# Designing an antibody against a DUF3006 protein

The target is a DUF3006 domain-containing protein from Oscillospiraceae: MRQLIVDRFDGKYAICEDKEQKYFAIETSELPSGVGEGSVLTITSEGELLLDEAETQARRERIAAKQRRAFRQ

The starting antibody Fv, numbered sequentially along each chain: VH: EVKLVESGGGLVKPGGSLKLSCAASGFDQSYSLDSWVRQTPEKRLEWVVSIVFGVVLSYLDSVKGRFTVSRDNARNILYLQMTSLRSEDTAMYFCARRPRKDGIIPTGLPVWGAGTSVTVSS VL: DVLMTQTPLSLPVSLGDQASISCRSSQTLLDSNGEDSLDWFLQKPGQSPKLLIYKASNRLSGVPDRFSGSGSGTDFTLKISRVEAEDLGVYYCFQSFDDSYTFGGGTKLEIK

The predicted pose of the binder on its target:
Amino acid sequence: MRQLIVDRFDGKYAICEDKEQKYFAIETSELPSGVGEGSVLTITSEGELLLDEAETQARRERIAAKQRRAFRQ
Amino acid sequence: EVKLVESGGGLVKPGGSLKLSCAASGFDQSYSLDSWVRQTPEKRLEWVVSIVFGVVLSYLDSVKGRFTVSRDNARNILYLQMTSLRSEDTAMYFCARRPRKDGIIPTGLPVWGAGTSVTVSS
Amino acid sequence: DVLMTQTPLSLPVSLGDQASISCRSSQTLLDSNGEDSLDWFLQKPGQSPKLLIYKASNRLSGVPDRFSGSGSGTDFTLKISRVEAEDLGVYYCFQSFDDSYTFGGGTKLEIK
Repeated sequence: MRQLIVDRFDGKYAICEDKEQKYFAIETSELPSGVGEGSVLTITSEGELLLDEAETQARRERIAAKQRRAFRQ
Repeated sequence: EVKLVESGGGLVKPGGSLKLSCAASGFDQSYSLDSWVRQTPEKRLEWVVSIVFGVVLSYLDSVKGRFTVSRDNARNILYLQMTSLRSEDTAMYFCARRPRKDGIIPTGLPVWGAGTSVTVSS
Repeated sequence: DVLMTQTPLSLPVSLGDQASISCRSSQTLLDSNGEDSLDWFLQKPGQSPKLLIYKASNRLSGVPDRFSGSGSGTDFTLKISRVEAEDLGVYYCFQSFDDSYTFGGGTKLEIK
């Protein structure tokens, strides 16, 4: 199972990054509903693209916590 | 009608290289799950690699670092670049595809090519 | 890797017999959705493998109803209720539970 993070949208594509910092362009028509920037996507062993809502939220909270710490400095 | 045709097989010495191609025709399947599967002379089936959305899911352990899968979406061609070939890589190589779309399409690998033969021999 | 063990390796039959092929996995193939990532293929001589059954028990469109798949978790069975000449060949089970896909060793269905 592979994980991607949506970096940005560019026209009809979502530009996604994997853990090795490789980038992929996926047509927005192929995305599950509810996908935005910072969304965590998983590709199942059978090739389905799913939104990982729990990991998306957890990642957003980690980023927000890091930003709060950086701002205090 | 979806049809997969492999090419690029042949006879090669150990340490050599080959690039296999799998051309698809019939309809646009840009985001299908595409795979290379090989069958040894002993008739064992081995899954070599899968790719979807340009993302490699995994390689067979024995080919990691030697084989590279890629796809040309514009031409609907799947490739397998093989390097540092060994005698145990001798097999019939099939491409296989699971179409995406329509929600009703069954899982598994319903579409296979006829295969291309690779022989690695001194 | 998930080890897939098929038995028997060779299954001689007469036409019209019932045939039963076993596949066992080294770990569960049952996912959190209650589906088993287990498929069955038939390879006839000189042909590529063809999908028959997906998710343990679902027949692909066009597969005769004399083929049935059953089992869950680690133990799976393919049955053919009345073997016909077109059913002869090698049967493979296959798992796609995780990214490390594996085939069983095959079962050759052949005439006595």

All structures and outcomes here are computed predictions, not experimental measurements.

## Mutant 1

What does VH Y31F/R98S do to the starting design? Computed binding goes down, so the start remains the baseline. There, VH Y31 lies against target E27 and E30 and hydrogen-bonds to the E27 backbone, while VH R98 bonds to the backbone of target E46. Removing a hydroxyl and a positive charge may weaken both attachments to this acidic surface, but the mutant's pose is too uncertain to tell.

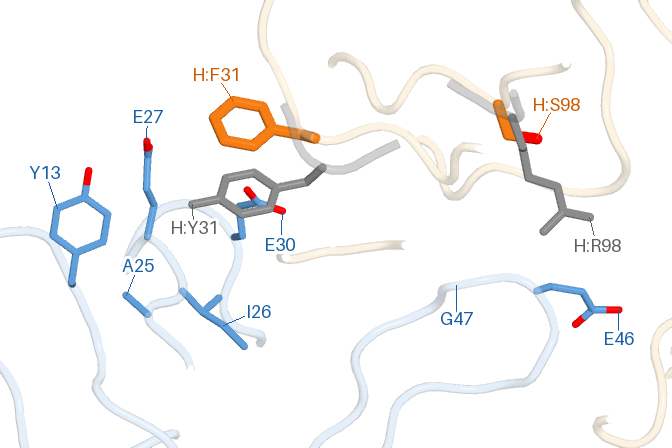
VH Y31F/R98S near target E27, E30 and E46, with old side chains gray, new ones orange and target residues blue. Each close-up shows one of several predicted models, with close polar atoms joined by dashes; some don't hold up in repeat predictions, and the text doesn't count them.

## Mutant 2

How does VH L33Y fare alongside VL Y101E? It scores below the baseline. VH L33 rests on target E46, and VL Y101 lies against target S45, bonding to its backbone. The mutant has no reliable placement, though tyrosine could crowd this loop and glutamate could repel target E46.

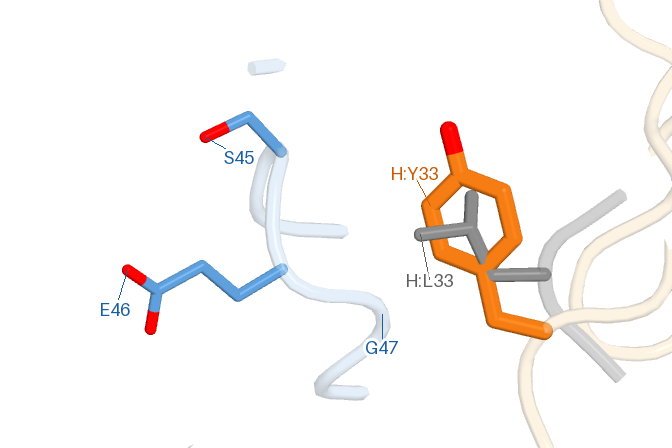
VH L33Y beside target S45, E46 and G47.

## Mutant 3

What comes of two amides, VH V56Q and VL S96N? Computed binding falls. VH V56 and VL S96 hydrogen-bond through their backbones to target R2 and S45, respectively. The replacements could in principle keep such bonds, and without a trustworthy pose the loss goes unexplained.

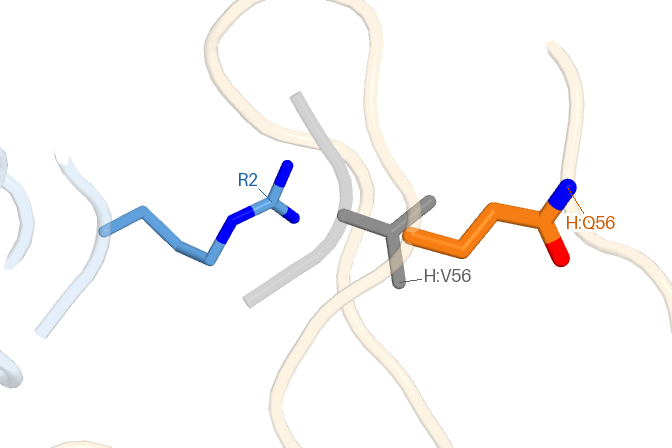
VH V56Q near target R2, overlaid on the baseline pose.

## Mutant 4

Where does VH L33E with VL Y101L land? It scores far below the baseline. An acid replaces the leucine touching target E46, and VL 101 loses the hydroxyl that can bond to target S45. Charge repulsion is a plausible cause, although the complex is not modelled with confidence.

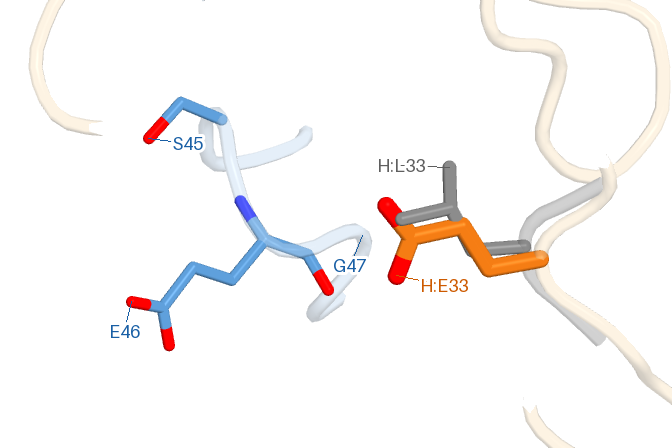
VH L33E by target S45, E46 and G47, superimposed on the baseline pose.

## Mutant 5

What happens with VH Y31D/D34M/R98S and VL D98T? Computed binding drops sharply, and the pose is unresolved. VH D34 has no stable target contact to lose, and VL D98 only grazes target S45. Suspicion therefore falls on adding an acid near target E27 and E30 while removing the arginine at target E46.

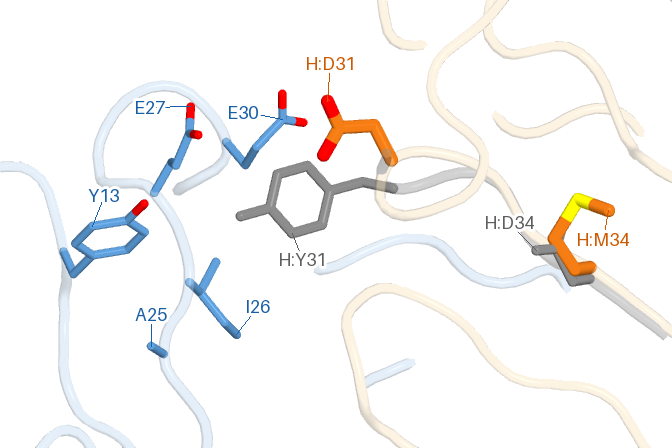
VH Y31D/D34M overlaid on the baseline pose, with target E27 and E30.

## Mutant 6

How does VH Y31W/D102P/I105P/P110D compare? Computed binding goes up, and this mutant becomes the baseline. VH W31 still lies against target E30 but gives up tyrosine's contacts with E27. The other three positions make no lasting target contact before or after. Nearby, VH P106 settles onto target E48 as VH T107 leaves target E46, and VL D99 gains contact with target S45. The proline changes may reshape CDR-H3, but no mutation can be credited alone.

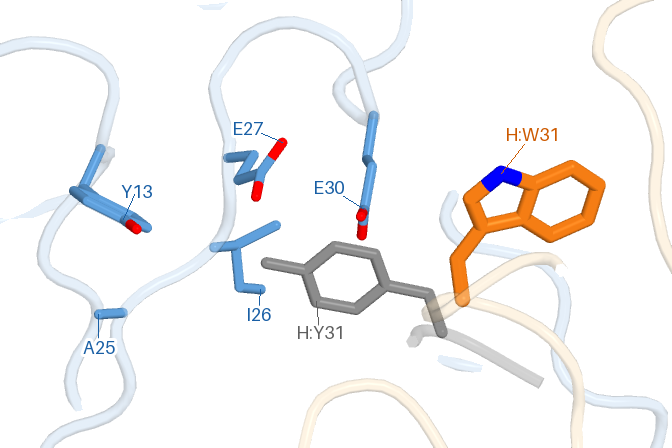
VH Y31W beside target E27 and E30.

## Mutant 7

What follows from VH P106V with VL F97V/D99L/Y101L? The mutant scores below the new baseline. VH V106 still meets target E48, but VL 97 and 101 lose their hydrogen bonds to target S45. VL L99 touches target M1 without aspartate's bond to its backbone. Nonpolar contact seems a poor exchange for these bonds together, and VL D31 also comes close to the like-charged target E46.

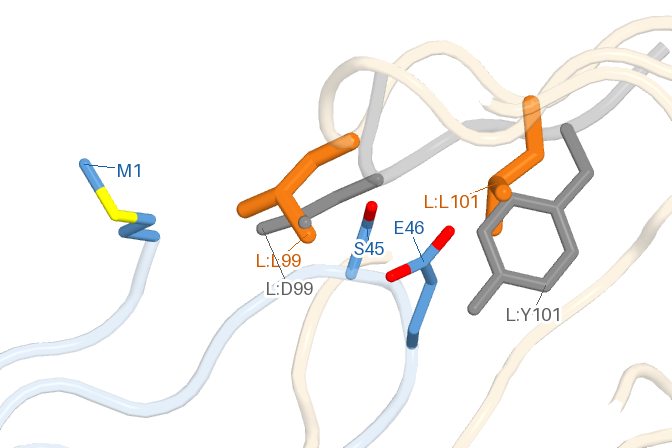
VL D99L/Y101L near target M1, S45 and E46.

## Mutant 8

Does VH Q29S/W31N change anything? Computed binding rises, and both mutations are carried forward. VH 29 has no stable target contact in either form. VH N31 keeps tryptophan's contact with target E30 and adds a hydrogen bond to it. An amide donating to this acidic helix residue is the likeliest explanation, though the mutations are not tested separately.

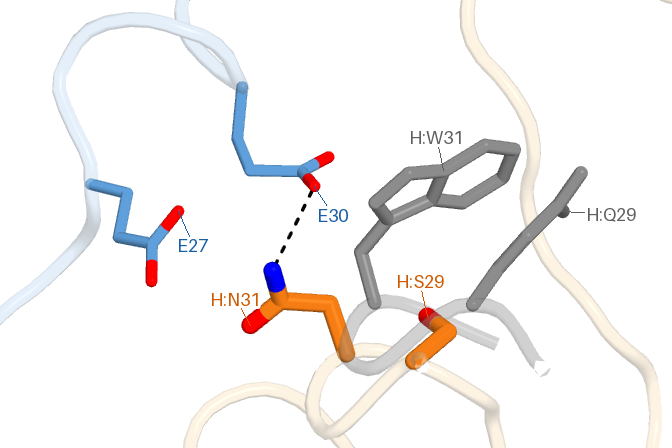
VH Q29S/W31N with target E27 and E30.

## Mutant 9

What is the effect of VH G54Y/R98K? The pair scores far below the baseline. VH K98 preserves arginine's salt bridge and hydrogen bond to target E46 but not its close packing, and VH Y54 loses glycine's faint touch on target F24. VH V52 also leaves target G47, and VL S96 fits less closely against target E46. Keeping the charge may not be enough, or the backbone at VH 54 may need glycine's flexibility.

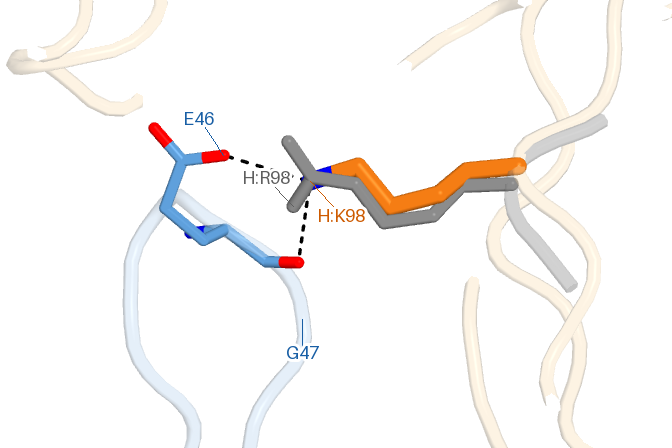
VH R98K beside target E46 and G47.

## Mutant 10

How does the design respond to VH F53Y/G54E/R100P with VL F97L? Computed binding falls steeply, with no dependable pose. In the baseline, VH F53 sits against target I26, E30, I43 and L49, a mostly hydrophobic patch that may not suit a hydroxyl. Proline cannot reproduce VH R100's salt bridge to target E30 or its bond to G47. The mutations at VH 54, near target F24, and VL 97, whose backbone bonds to target S45, could also contribute.

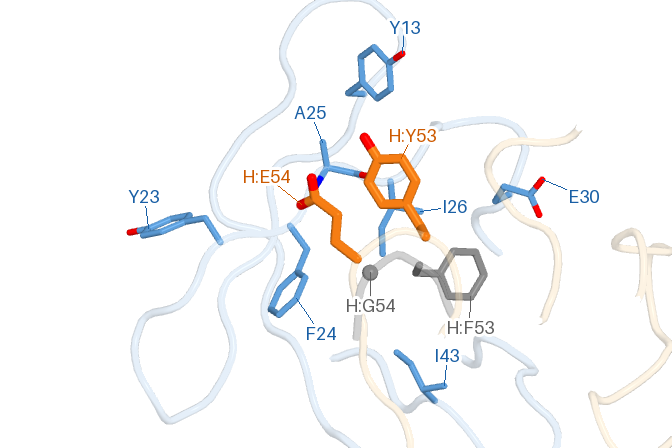
VH F53Y/G54E laid over the baseline pose, near target F24, I26, E30 and I43.

## Mutant 11

What about VH L33H/G54Q with VL S96K/D99S? This mutant scores far below the baseline. VH H33 only skims target E46, where leucine fits closely, and VH Q54 still just brushes target F24. VL K96 keeps the backbone bond to target S45 but loses serine's bond to E46, while VL S99 loses the bond to target M1. VH R98 and R100 also shed contacts, suggesting a general loosening around the target's S45–G47 turn.

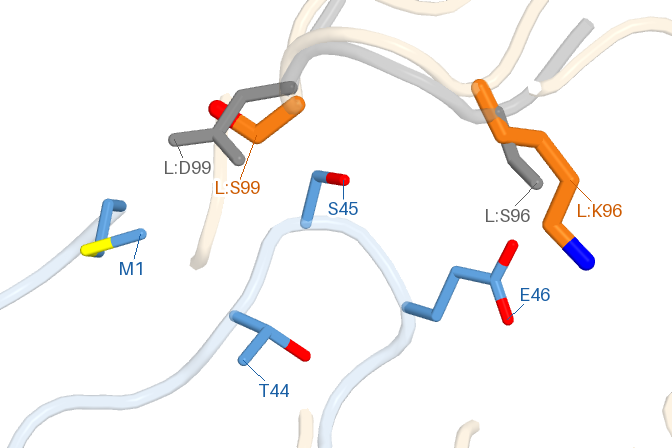
VL S96K/D99S near target M1, S45 and E46.

## Mutant 12

Which way does VH F53I/R98L move the prediction? Computed binding goes far down. Isoleucine is hydrophobic but may not span target I26, I43 and L49 as the ring does, and leucine cannot form arginine's salt bridge with target E46. Both explanations are tentative because the mutant cannot be placed reliably.

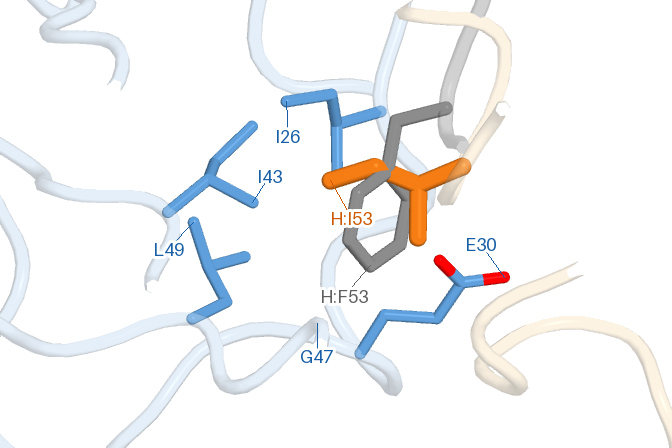
VH F53I with target I26, E30, I43 and L49.

## Mutant 13

What results from VH S30K/D34M with VL D98T/Y101L? It scores above the baseline and takes its place. VH K30 hydrogen-bonds to the backbone of target A25, where serine has no lasting contact. VH M34 stays off the target, and VL T98 remains at the fringe of target S45. VL L101 loses tyrosine's bond to S45, and VL F97 and D99 also let go of that residue. Meanwhile, VH L33 gains contact with target G47, and VH V52 shifts from target G47 to I43.

Lysine's reach may outweigh the losses, though its effect is not isolated. The other three mutations all appear in earlier losing mutants, so a poor combination need not condemn each member.

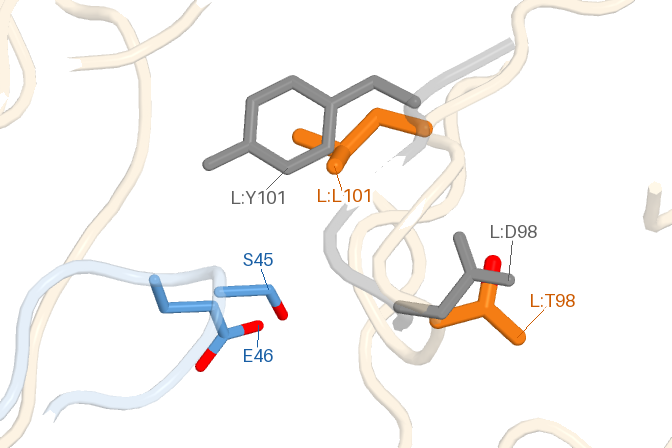
VL D98T/Y101L beside target S45 and E46.

## Mutant 14

How do VH F53K/V56Y and VL S37K/S96R work together? Computed binding plunges, and the pose becomes uncertain. VL S37 and S96 both hydrogen-bond to target E46 in the baseline, and long basic side chains may not fit there despite their complementary charge. VH K53 would bring a charge to hydrophobic target I26 and L49. Whether VH Y56 keeps the backbone bond to target R2 is unknown.

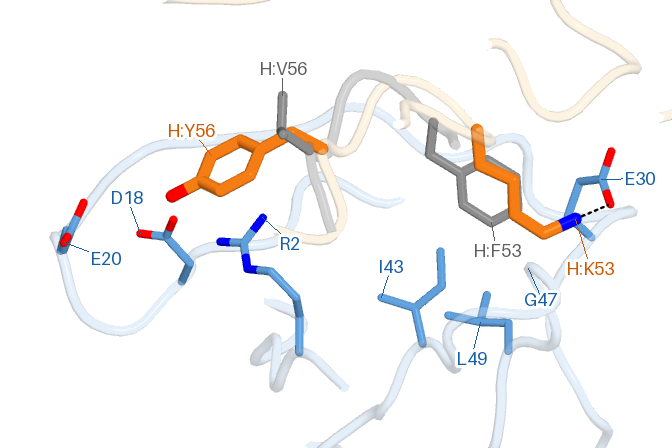
VH F53K/V56Y near target R2, E30, I43 and L49.

## Mutant 15

Where do VH G54R/P106V and VL K55R/S96G leave the design? It scores far below the baseline. Target E46 loses both its salt bridge with VL K55 and its hydrogen bond with VL S96, which probably matters most, although VL G96 keeps the backbone bond to target S45. VH V106 leaves target E48, and VH R54 only grazes target F24. VH K30 trades its bond to target A25 for a salt bridge with E27.

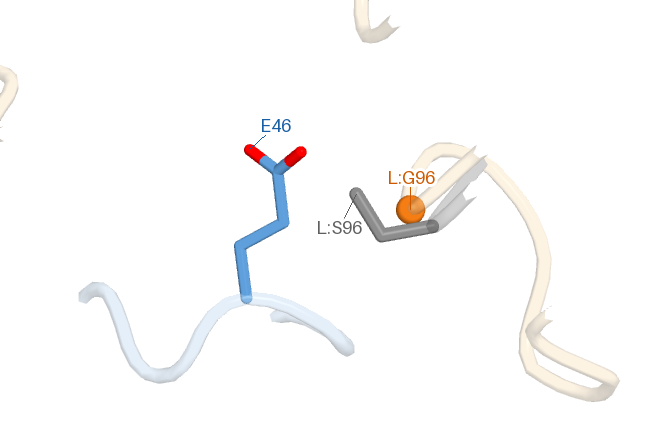
VL S96G beside target E46.

## Mutant 16

What does VH N31K/V52L with VL K55Y/S96Y bring? Computed binding goes down by a wide margin. VH K31 gains a salt bridge to target E27, and VH L52 adds contact with target G47. At target E46, however, VL Y55 offers a hydrogen bond in place of a salt bridge, VL Y96 lacks serine's hydrogen bond, and VH R98 loses its packing. Gains elsewhere apparently cannot make up for disturbing this site.

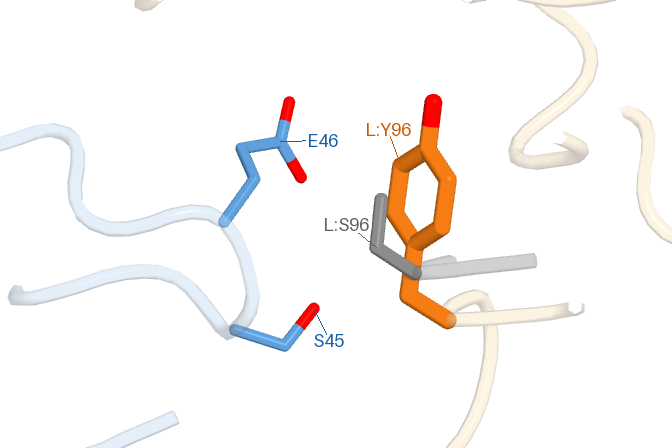
VL S96Y next to target S45 and E46.

## Mutant 17

How does VH F53I/V55R turn out? It scores far below the baseline. VH F53 covers target I26, E30 and L49, while VH V55 nestles against target R2, F24 and I43. No convincing pose emerges, but losing the ring could weaken hydrophobic contact, and the new arginine could repel target R2.

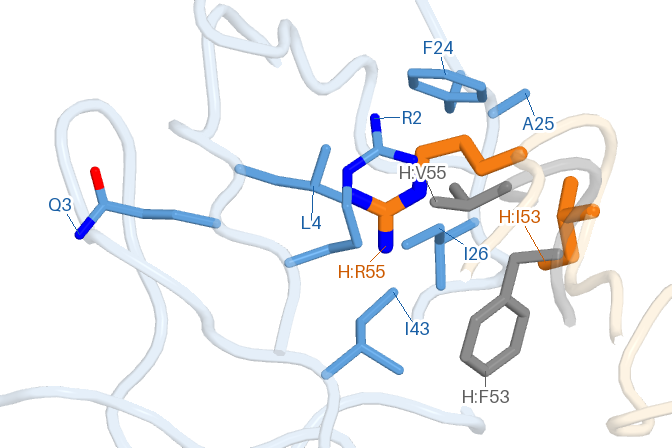
VH F53I/V55R superimposed on the baseline pose, with target R2, F24, I26 and I43.

## What this target wants

The best design is mutant 13, whose computed binding is far above that of the start. It carries VH Q29S/S30K/Y31N/D34M/D102P/I105P/P110D and VL D98T/Y101L, and its interface is predicted with confidence.

Its sequence: VH: EVKLVESGGGLVKPGGSLKLSCAASGFDSKNSLMSWVRQTPEKRLEWVVSIVFGVVLSYLDSVKGRFTVSRDNARNILYLQMTSLRSEDTAMYFCARRPRKPGIPPTGLDVWGAGTSVTVSS VL: DVLMTQTPLSLPVSLGDQASISCRSSQTLLDSNGEDSLDWFLQKPGQSPKLLIYKASNRLSGVPDRFSGSGSGTDFTLKISRVEAEDLGVYYCFQSFTDSLTFGGGTKLEIK

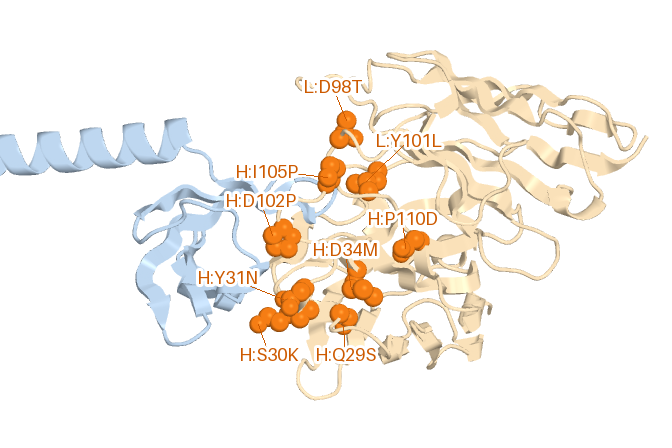
The final complex, with the target pale blue, the binder pale orange and side chains that differ from the start as orange spheres.

Because every mutant combines mutations, preferences at single positions are inferences. The predictions favor a close, polar fit around target E46: a salt bridge from VL K55, hydrogen bonds from the small VL S37 and S96, and packing from VH L33 and R98. They also favor hydrophobic cover over target F24, I26, I43 and L49, supplied by the ring of VH F53 and the aliphatic VH V52, V55 and L57, with glycine kept at VH 54.

Along target A25 to E30, the favored side chains are hydrogen-bond donors: lysine at VH 30, arginine at VH 100 for its salt bridge to E30, and asparagine at VH 31, although in the final model it only rests against E30. VH P102 and P106 lie against target E30 and E48, respectively. At the target's N-terminus, VL D99 bonds to the M1 backbone, and the VH V56 backbone bonds to R2.

The predictions disfavor acids at VH 31 or 33, charges in the hydrophobic patch, and replacing VH F53, VH R98, VL K55 or VL S96. Even swaps between lysine and arginine beside target E46 appear only in mutants with much lower computed binding.